# Reading a nanobody interface with a subtilisin inhibitor

## The starting design

The starting design is a 121-residue nanobody that sits mainly against the loops of its target, a CLSI-I-like subtilisin inhibitor from Malvales.

Target: MAENQHSQPSEKQPGESTDSTPVLPRTYGSLLGSNTPPKMEWPELVGLTPAEAETKIKEDMPRVHIQVVQANSFVTMDFNQGRVRLFLDPSGKVQRLPRIG

Starting binder: EVQLVESGGRLVRTGGSLRLSCAASGDTFSIDSVGWFRQAPGKEREVVAEIYPRYGVTWHADFVKGRFTISRDNAKNTVYLQMNSLKPEDTAVYYCAANLYDNQSGEWDHWGQGTQVTVSS

Structure prediction before any mutation:
């Protein structure tokens, strides 16, 4: 399960702790920051069209390469941090949970 | 190693209902998704439904939407296929298959032996 963390805005008050958004390693968040883990999966896109899925993925990762994979096609088993594969069902909708890789 | 065992296939009449089970054992923490497939004699194997048990996310093929529902019971490491409004065209051997987290090729890592569903007029 991808972490479903919301960004927490820091509230400024006298004596409140500031909530900064430091850049963190991909595996852990800050103790005080509002950083979310890097998004690596898009479960919410299963069932959408490839165009809708691409739009949402690019909102999160504008430079990512989208590879659309037609039903029953094979792909290489390599891992690519700059790629998301969209595996389509026979009707052209996203079947598999999209992920970096 | 992951092992999958299907059960529940039998002869039913048109319009009937049936629930298939796919029990997983072994290294079940490695399982990312489980799918149900079917293969009628002389036809290509086709995917029916898929579930990601950790997320509860499901997908169903158009030819079964509204009639079949994939679900899970994580405590039992079991995935189900509820089949309603069965038609003779649904006659097939039904297989469950599992995909592991590190396989993004589109091929499925592990397969059960299959369970026969026969729908009579």
């Amino acid at each position: 399960m991808a972490e479903n963390q919301h960004s927490q805005p820091s509230e400024k008050q006298p004596g409140e702790s500031t909530d900064s958004t430091p850049v963190l390693p991909r595996t852990y968040g800050s103790l005080l920051g509002s950083n979310t883990p890097p998004k690596m999966e898009w479960p919410e896109l299963v069932g959408l069209t490839p165009a809708e899925a691409e739009t949402k993925i690019k909102e999160d990762m504008p430079r990512v390469h989208i590879q659309v994979v037609q039903a029953n096609s094979f792909v290489t088993m390599d891992f690519n941090q700059g790629r998301v594969r969209l595996f389509l069902d026979p009707s052209g909708k996203v079947q598999r949970l999209p992920r970096i890789g | 190693e992951v092992q999958l065992v299907e059960s529940g296939g039998r002869l039913v009449r048109t319009g009937g209902s049936l629930r298939l089970s796919c029990a997983a054992s072994g290294d079940t923490f490695s399982i990312d998704s489980v799918g149900w497939f079917r293969q009628a004699p002389g036809k290509e194997r086709e995917v029916v439904a898929e579930i990601y048990p950790r997320y509860g996310v499901t997908w169903h093929a158009d030819f079964v939407k509204g009639r079949f529902t994939i679900s899970r019971d994580n405590a039992k490491n079991t995935v189900y296929l509820q089949m309603n409004s069965l038609k003779p065209e649904d006659t097939a051997v039904y297989y469950c298959a599992a995909n592991l987290y590190d396989n993004q090729s589109g091929e499925w890592d592990h397969w059960g032996q299959g369970t026969q569903v026969t729908v009579s007029s």

Residues are numbered sequentially along each chain, not by an antibody scheme. All structures and binding effects here are computed, and none is measured.

The binder's CDR2 supplies most of the contacts. Its E50 forms a salt bridge with target R96, and its Y52, Y55 and W59 combine hydrogen bonds with ring packing. Binder V57 rests against target V46. In CDR1, D32 pairs with target R99, while CDR3 reaches target F74, V75 and M77.

Each candidate makes one or two swaps in the incumbent, the best design so far, and is compared with it.

## S105Q

What happens when this CDR3 serine becomes a longer glutamine?

Prediction: The effect of S105Q is about neutral, and the incumbent stays. Serine makes a backbone hydrogen bond with target V75 and lies against M77. Glutamine only grazes target V75, R85 and F87, suggesting that the original contacts are dispensable.

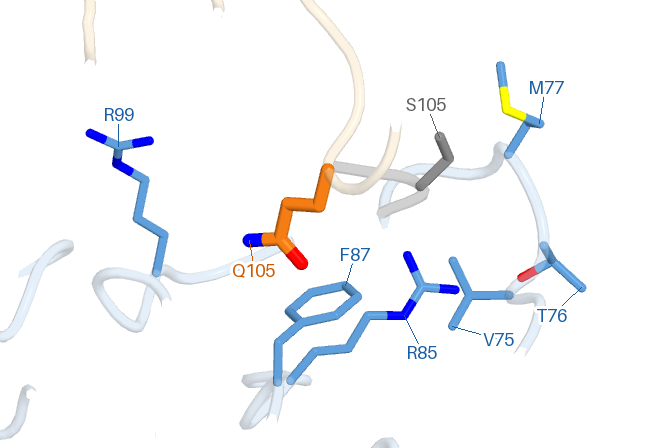
S105Q is shown with the old side chain in gray, the new in orange, and target residues including V75, M77 and R85 in blue. Here and below, any dashes link polar atoms that lie close in one sampled model; the text goes by what most predictions agree on, which may be fewer bonds.

## Y55N/S105G

How do smaller residues fare in CDR2 and CDR3 together?

Prediction: Y55N/S105G is strongly disfavored by the calculation. Binder Y55 normally hydrogen-bonds to target E41 and covers P43 and L97, and the candidate cannot be placed reliably. Losing that ring is the likelier cause, since position 105 tolerates glutamine, though glycine could also loosen CDR3.

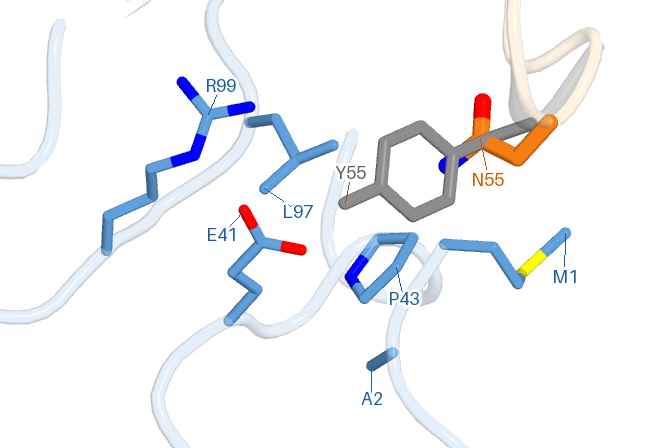
Y55N is overlaid on the incumbent's pose near target E41, P43 and L97.

## E50W/Q104F

What do aromatic rings at these CDR2 and CDR3 positions do?

Prediction: E50W/Q104F has a large negative predicted effect. Binder E50 engages target Q95 and R96, whereas binder Q104 only skims the surface. No convincing arrangement emerges for the candidate. Tryptophan may crowd the space beside target R96, but neither swap is isolated.

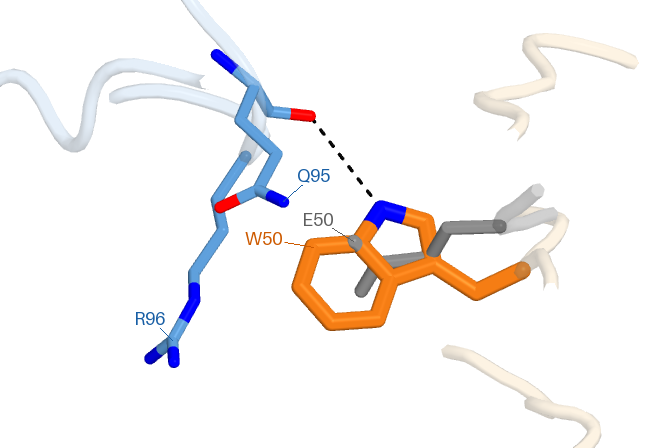
E50W appears beside target Q95 and R96.

## Y52F

Does the hydroxyl of this CDR2 tyrosine matter?

Prediction: The calculation heavily disfavors Y52F. Tyrosine lies against target R96 and L97, hydrogen-bonding to the arginine and to the leucine backbone. Phenylalanine keeps the ring, yet the binder's placement becomes uncertain, which points to the hydroxyl as an anchor.

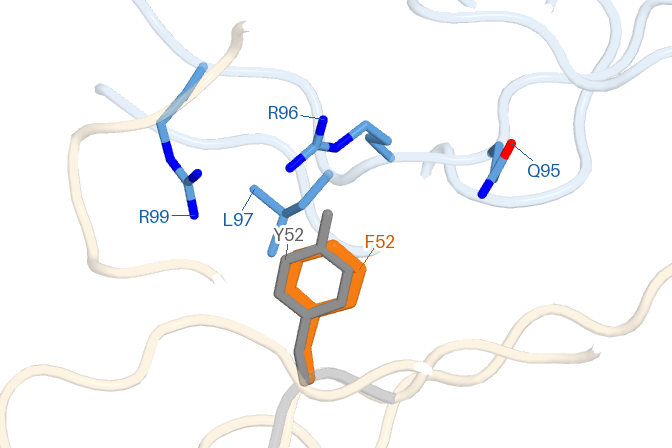
Y52F is drawn with target Q95, R96, L97 and R99.

## W59H

How does histidine compare with tryptophan in CDR2?

Prediction: For W59H, the predicted effect is negative. Tryptophan hydrogen-bonds to target D89 and spreads across D89 and Q95. Histidine can also donate a hydrogen bond, but its smaller ring may lack the reach, although the modelled complex is too uncertain to confirm this.

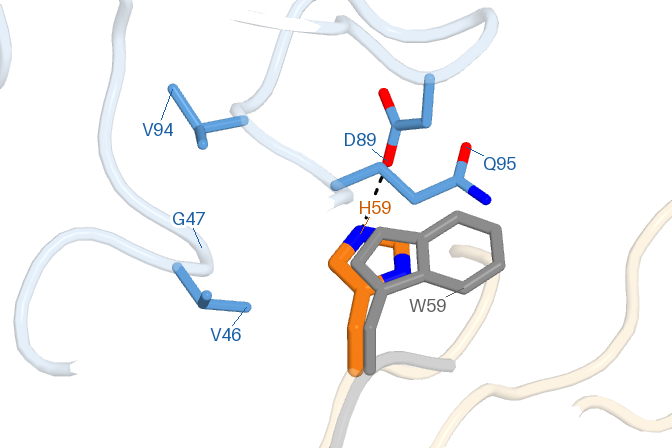
W59H is shown near target D89, V94 and Q95.

## E50Q

What follows from removing the charge at binder position 50?

Prediction: E50Q is roughly neutral and is not kept. Glutamine retains the hydrogen bond to target Q95 but gives up the salt bridge and packing with R96. That arginine also loses its bond to binder Y52 and gains a backbone hydrogen bond from binder N103. The charge appears optional here.

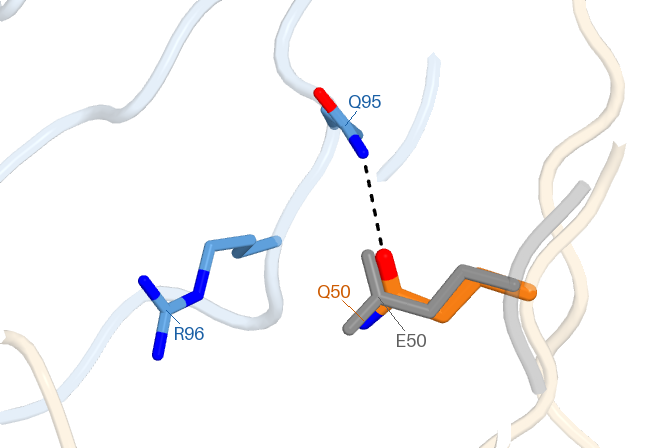
E50Q is pictured with target Q95 and R96.

## S105V

How does a branched, nonpolar residue fare at this CDR3 position?

Prediction: S105V makes little difference, so serine stays. Valine preserves the contact with target M77 without the backbone bond to V75. As with glutamine, the position looks tolerant.

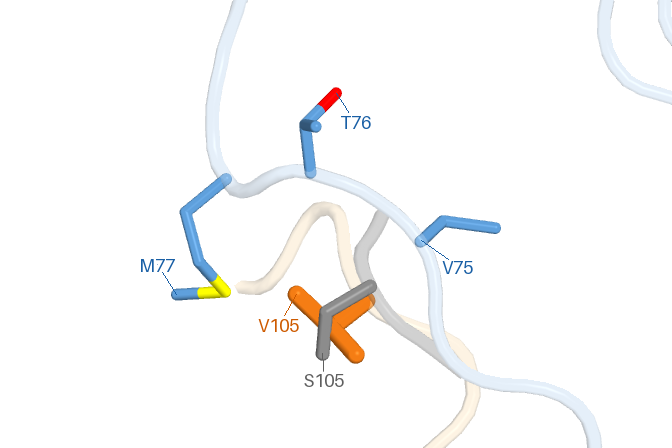
S105V appears alongside target V75, T76 and M77.

## D32E/Y101L

What if a longer acid in CDR1 accompanies leucine in CDR3?

Prediction: The predicted effect of D32E/Y101L is strongly negative. Binder D32 forms a salt bridge with target R99, which binder Y101 only brushes. The candidate has no dependable docking geometry. The longer acid may misalign the charge pair, or tyrosine may support the loop, and this pair of swaps cannot distinguish the two.

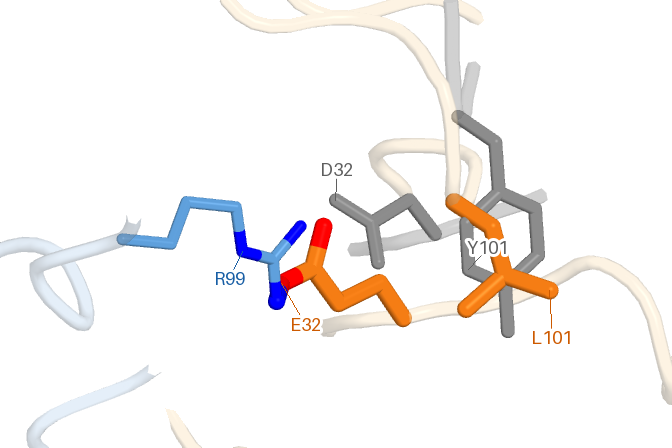
D32E and Y101L are drawn with target R99.

## Y52L

How does an aliphatic side chain compare with this CDR2 tyrosine?

Prediction: Y52L is sharply disfavored by the calculation. Leucine has neither the ring nor the hydroxyl that tyrosine presents to target R96 and L97, and no reliable complex results. Together with Y52F, this suggests that hydrophobic bulk alone is insufficient.

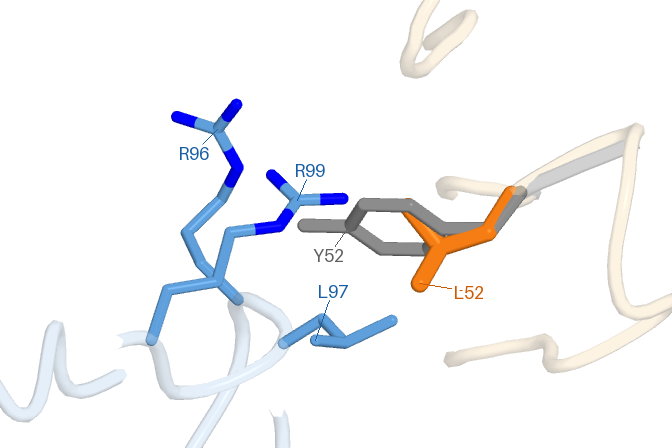
Y52L is laid onto the incumbent's pose beside target R96, L97 and R99.

## V57I/N103I

What does isoleucine do in both CDR2 and CDR3?

Prediction: V57I/N103I has a negative predicted effect. Binder I57 reaches target P43 as well as V46, while binder position 103 loses its faint contact with target M77. These small changes do not explain the result or show which swap is responsible.

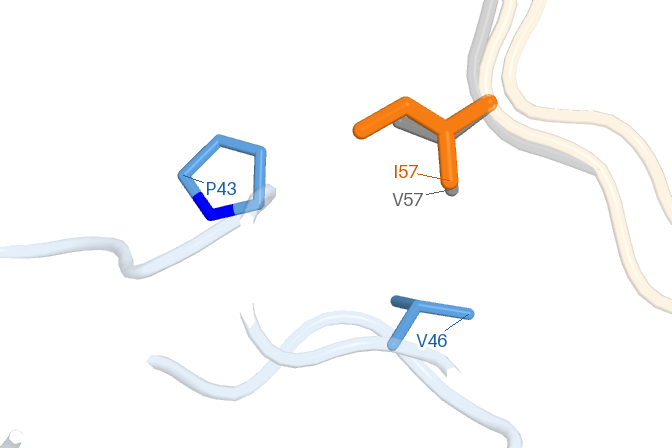
V57I is shown with target P43 and V46, the old binder overlaid on the new pose.

## Q104Y

What happens when tyrosine replaces this CDR3 glutamine?

Prediction: Q104Y is favored by the calculation and enters the incumbent. Glutamine only skirts target V75, R85, F87 and R99, whereas tyrosine settles against target F79 and makes a backbone hydrogen bond with R85. Binder G106 and W108 gain contacts with target R96, though binder Y55 leaves target P43. The aromatic contact plausibly helps seat CDR3.

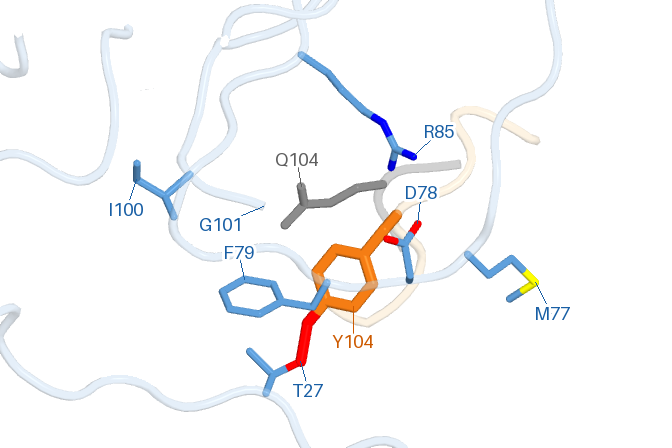
Q104Y appears among target residues including M77, F79 and R85.

## R54K/W108Y

What comes of exchanging one base in CDR2 and one aromatic in CDR3?

Prediction: The predicted effect of R54K/W108Y is positive, and both swaps carry forward. Binder Y108 keeps tryptophan's packing against target R96 and adds a hydrogen bond, while neither residue at binder position 54 holds a lasting contact. Binder E50 and Y55 gain packing, but the bonds from binder D62 to target S91 and binder Y104 to target R85 disappear. Y108 offers the more visible explanation, though it is not tested alone.

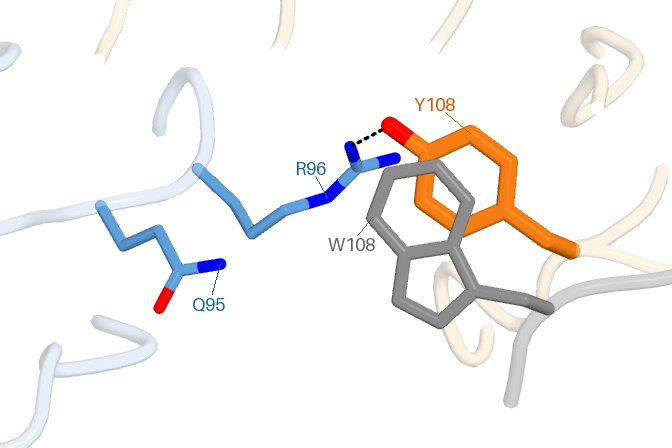
W108Y is pictured beside target Q95 and R96.

## N99E

How does an acid fare at the start of CDR3?

Prediction: The calculation disfavors N99E. Asparagine's hydrogen bond with target R96 becomes a salt bridge, but packing is lost between binder E50 and target Q95, and between binder Y52 and target R96. In this setting, the charge pair may not repay the disturbance around it.

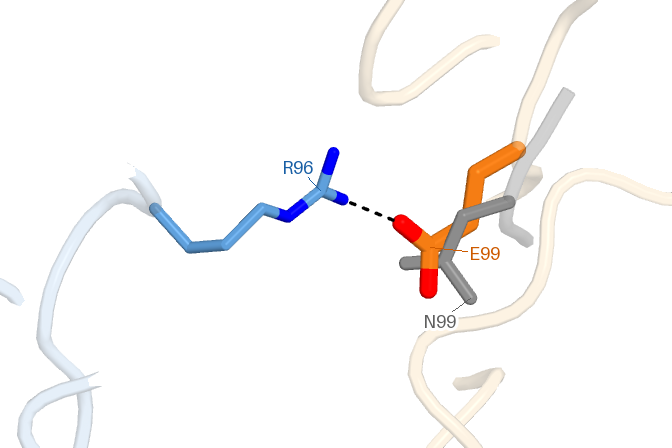
N99E is drawn with target R96.

## V57M

What does a long, flexible side chain do at this CDR2 position?

Prediction: V57M has a strongly negative predicted effect. In the incumbent, valine fits against target P43 and V46, but with methionine the binder finds no trustworthy placement. The patch seems to suit a compact side chain.

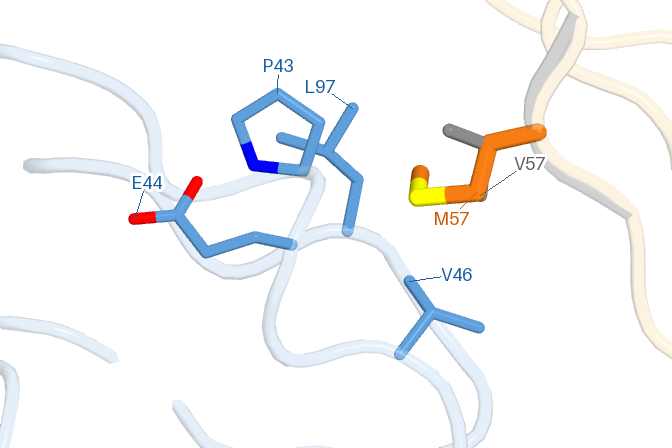
V57M is superimposed on the incumbent's pose near target P43 and V46.

## S33V/N99E

What if glutamate in CDR3 comes with valine in CDR1?

Prediction: S33V/N99E is favored by the calculation, and both swaps join the incumbent. Binder E99 again forms a salt bridge with target R96, while V33 trades serine's hydrogen bond to that arginine for a glancing contact. The packing losses seen with N99E recur, and binder Y108 loses its bond to the arginine.

Because N99E alone is disfavored on the same background, S33V makes the difference when E99 is present. The contacts do not show why.

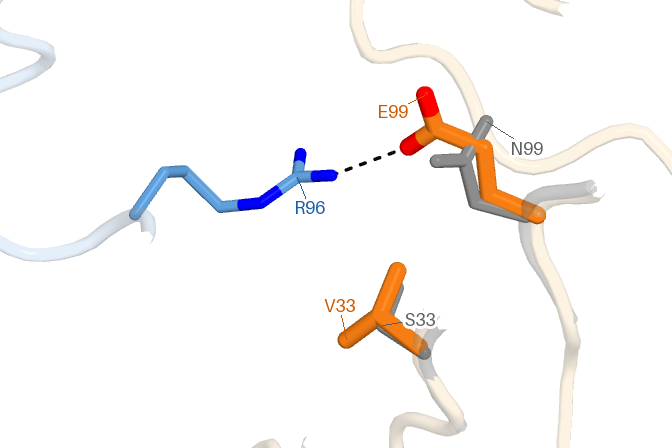
S33V and N99E appear with target R96, the old binder laid onto the new pose.

## V33E/Y104R

How do an acid in CDR1 and a base in CDR3 fare together?

Prediction: For V33E/Y104R, the predicted effect is large and negative. Binder E33 gains a salt bridge with target R96, but binder R104 loses tyrosine's contact with target F79 and finds no stable replacement. The binder shifts, losing its Y52 bond to target R96 and its Y55 packing against target E41. Either swap could be responsible.

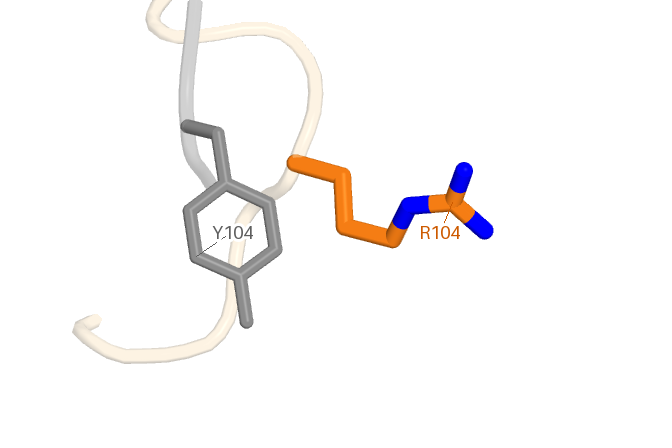
Y104R is shown with the old binder laid onto the new pose and no target residue close enough to draw.

## Y108D

What happens when this CDR3 ring becomes a short acid?

Prediction: Y108D is strongly disfavored by the calculation. Tyrosine only lightly meets target R96 in the incumbent, and aspartate makes no persistent contact. The binder moves, losing its Y52 bond to target R96 and its Y55 and S105 packing against target E41 and M77. Regained contacts at binder E50 and D62 do not compensate. The ring may help hold CDR3 in shape.

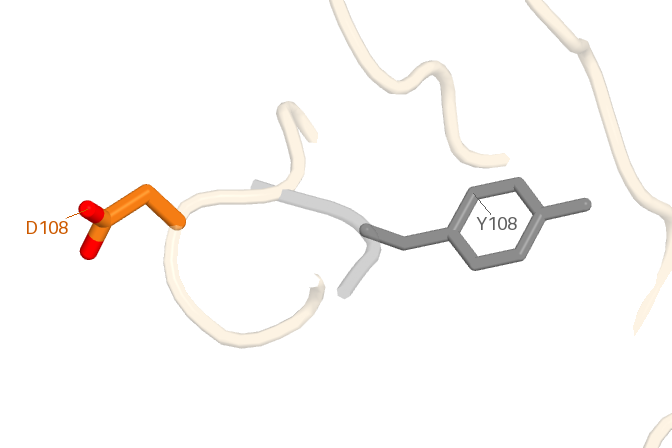
Y108D appears with the old binder overlaid on the new pose, and no target residue lies near enough to be drawn.

## What this target wants from a binder

The best design carries S33V/R54K/N99E/Q104Y/W108Y. The calculation strongly favors it over the start, with moderate confidence in its interface.

Final binder: EVQLVESGGRLVRTGGSLRLSCAASGDTFSIDVVGWFRQAPGKEREVVAEIYPKYGVTWHADFVKGRFTISRDNAKNTVYLQMNSLKPEDTAVYYCAAELYDNYSGEYDHWGQGTQVTVSS

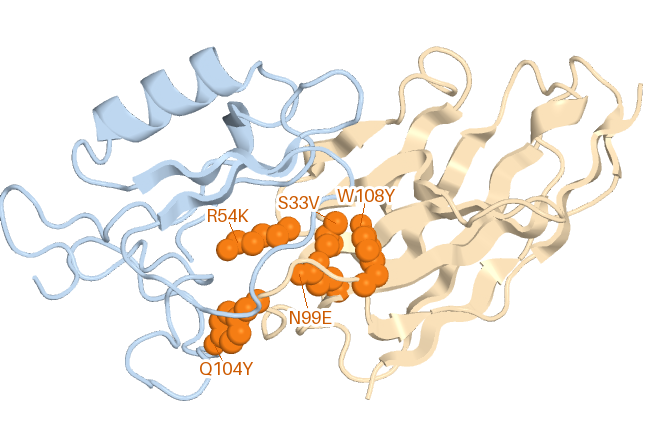
The final complex shows the target in pale blue, the binder in pale orange, and side chains changed from the start as orange spheres.

The predictions favor a CDR2 whose aromatic residues both pack and hydrogen-bond: Y52 at target R96 and L97, Y55 at target E41, P43 and L97, and W59 at target D89 and Q95. Compact valine suits binder position 57, and the short acid D32 remains paired with target R99.

In CDR3, they favor tyrosine at 104 against target F79 and a ring at 108. Binder E99 is favored opposite target R96 when V33 accompanies it. On the starting background, binder position 50 accepts glutamine, and position 105 accepts glutamine or valine.

The predictions argue against removing the binder's Y52 hydroxyl, replacing its CDR2 aromatics with smaller residues or lengthening residue 57. They also discourage adding acids simply because target R96 is nearby, since a new salt bridge can accompany a poorer overall fit.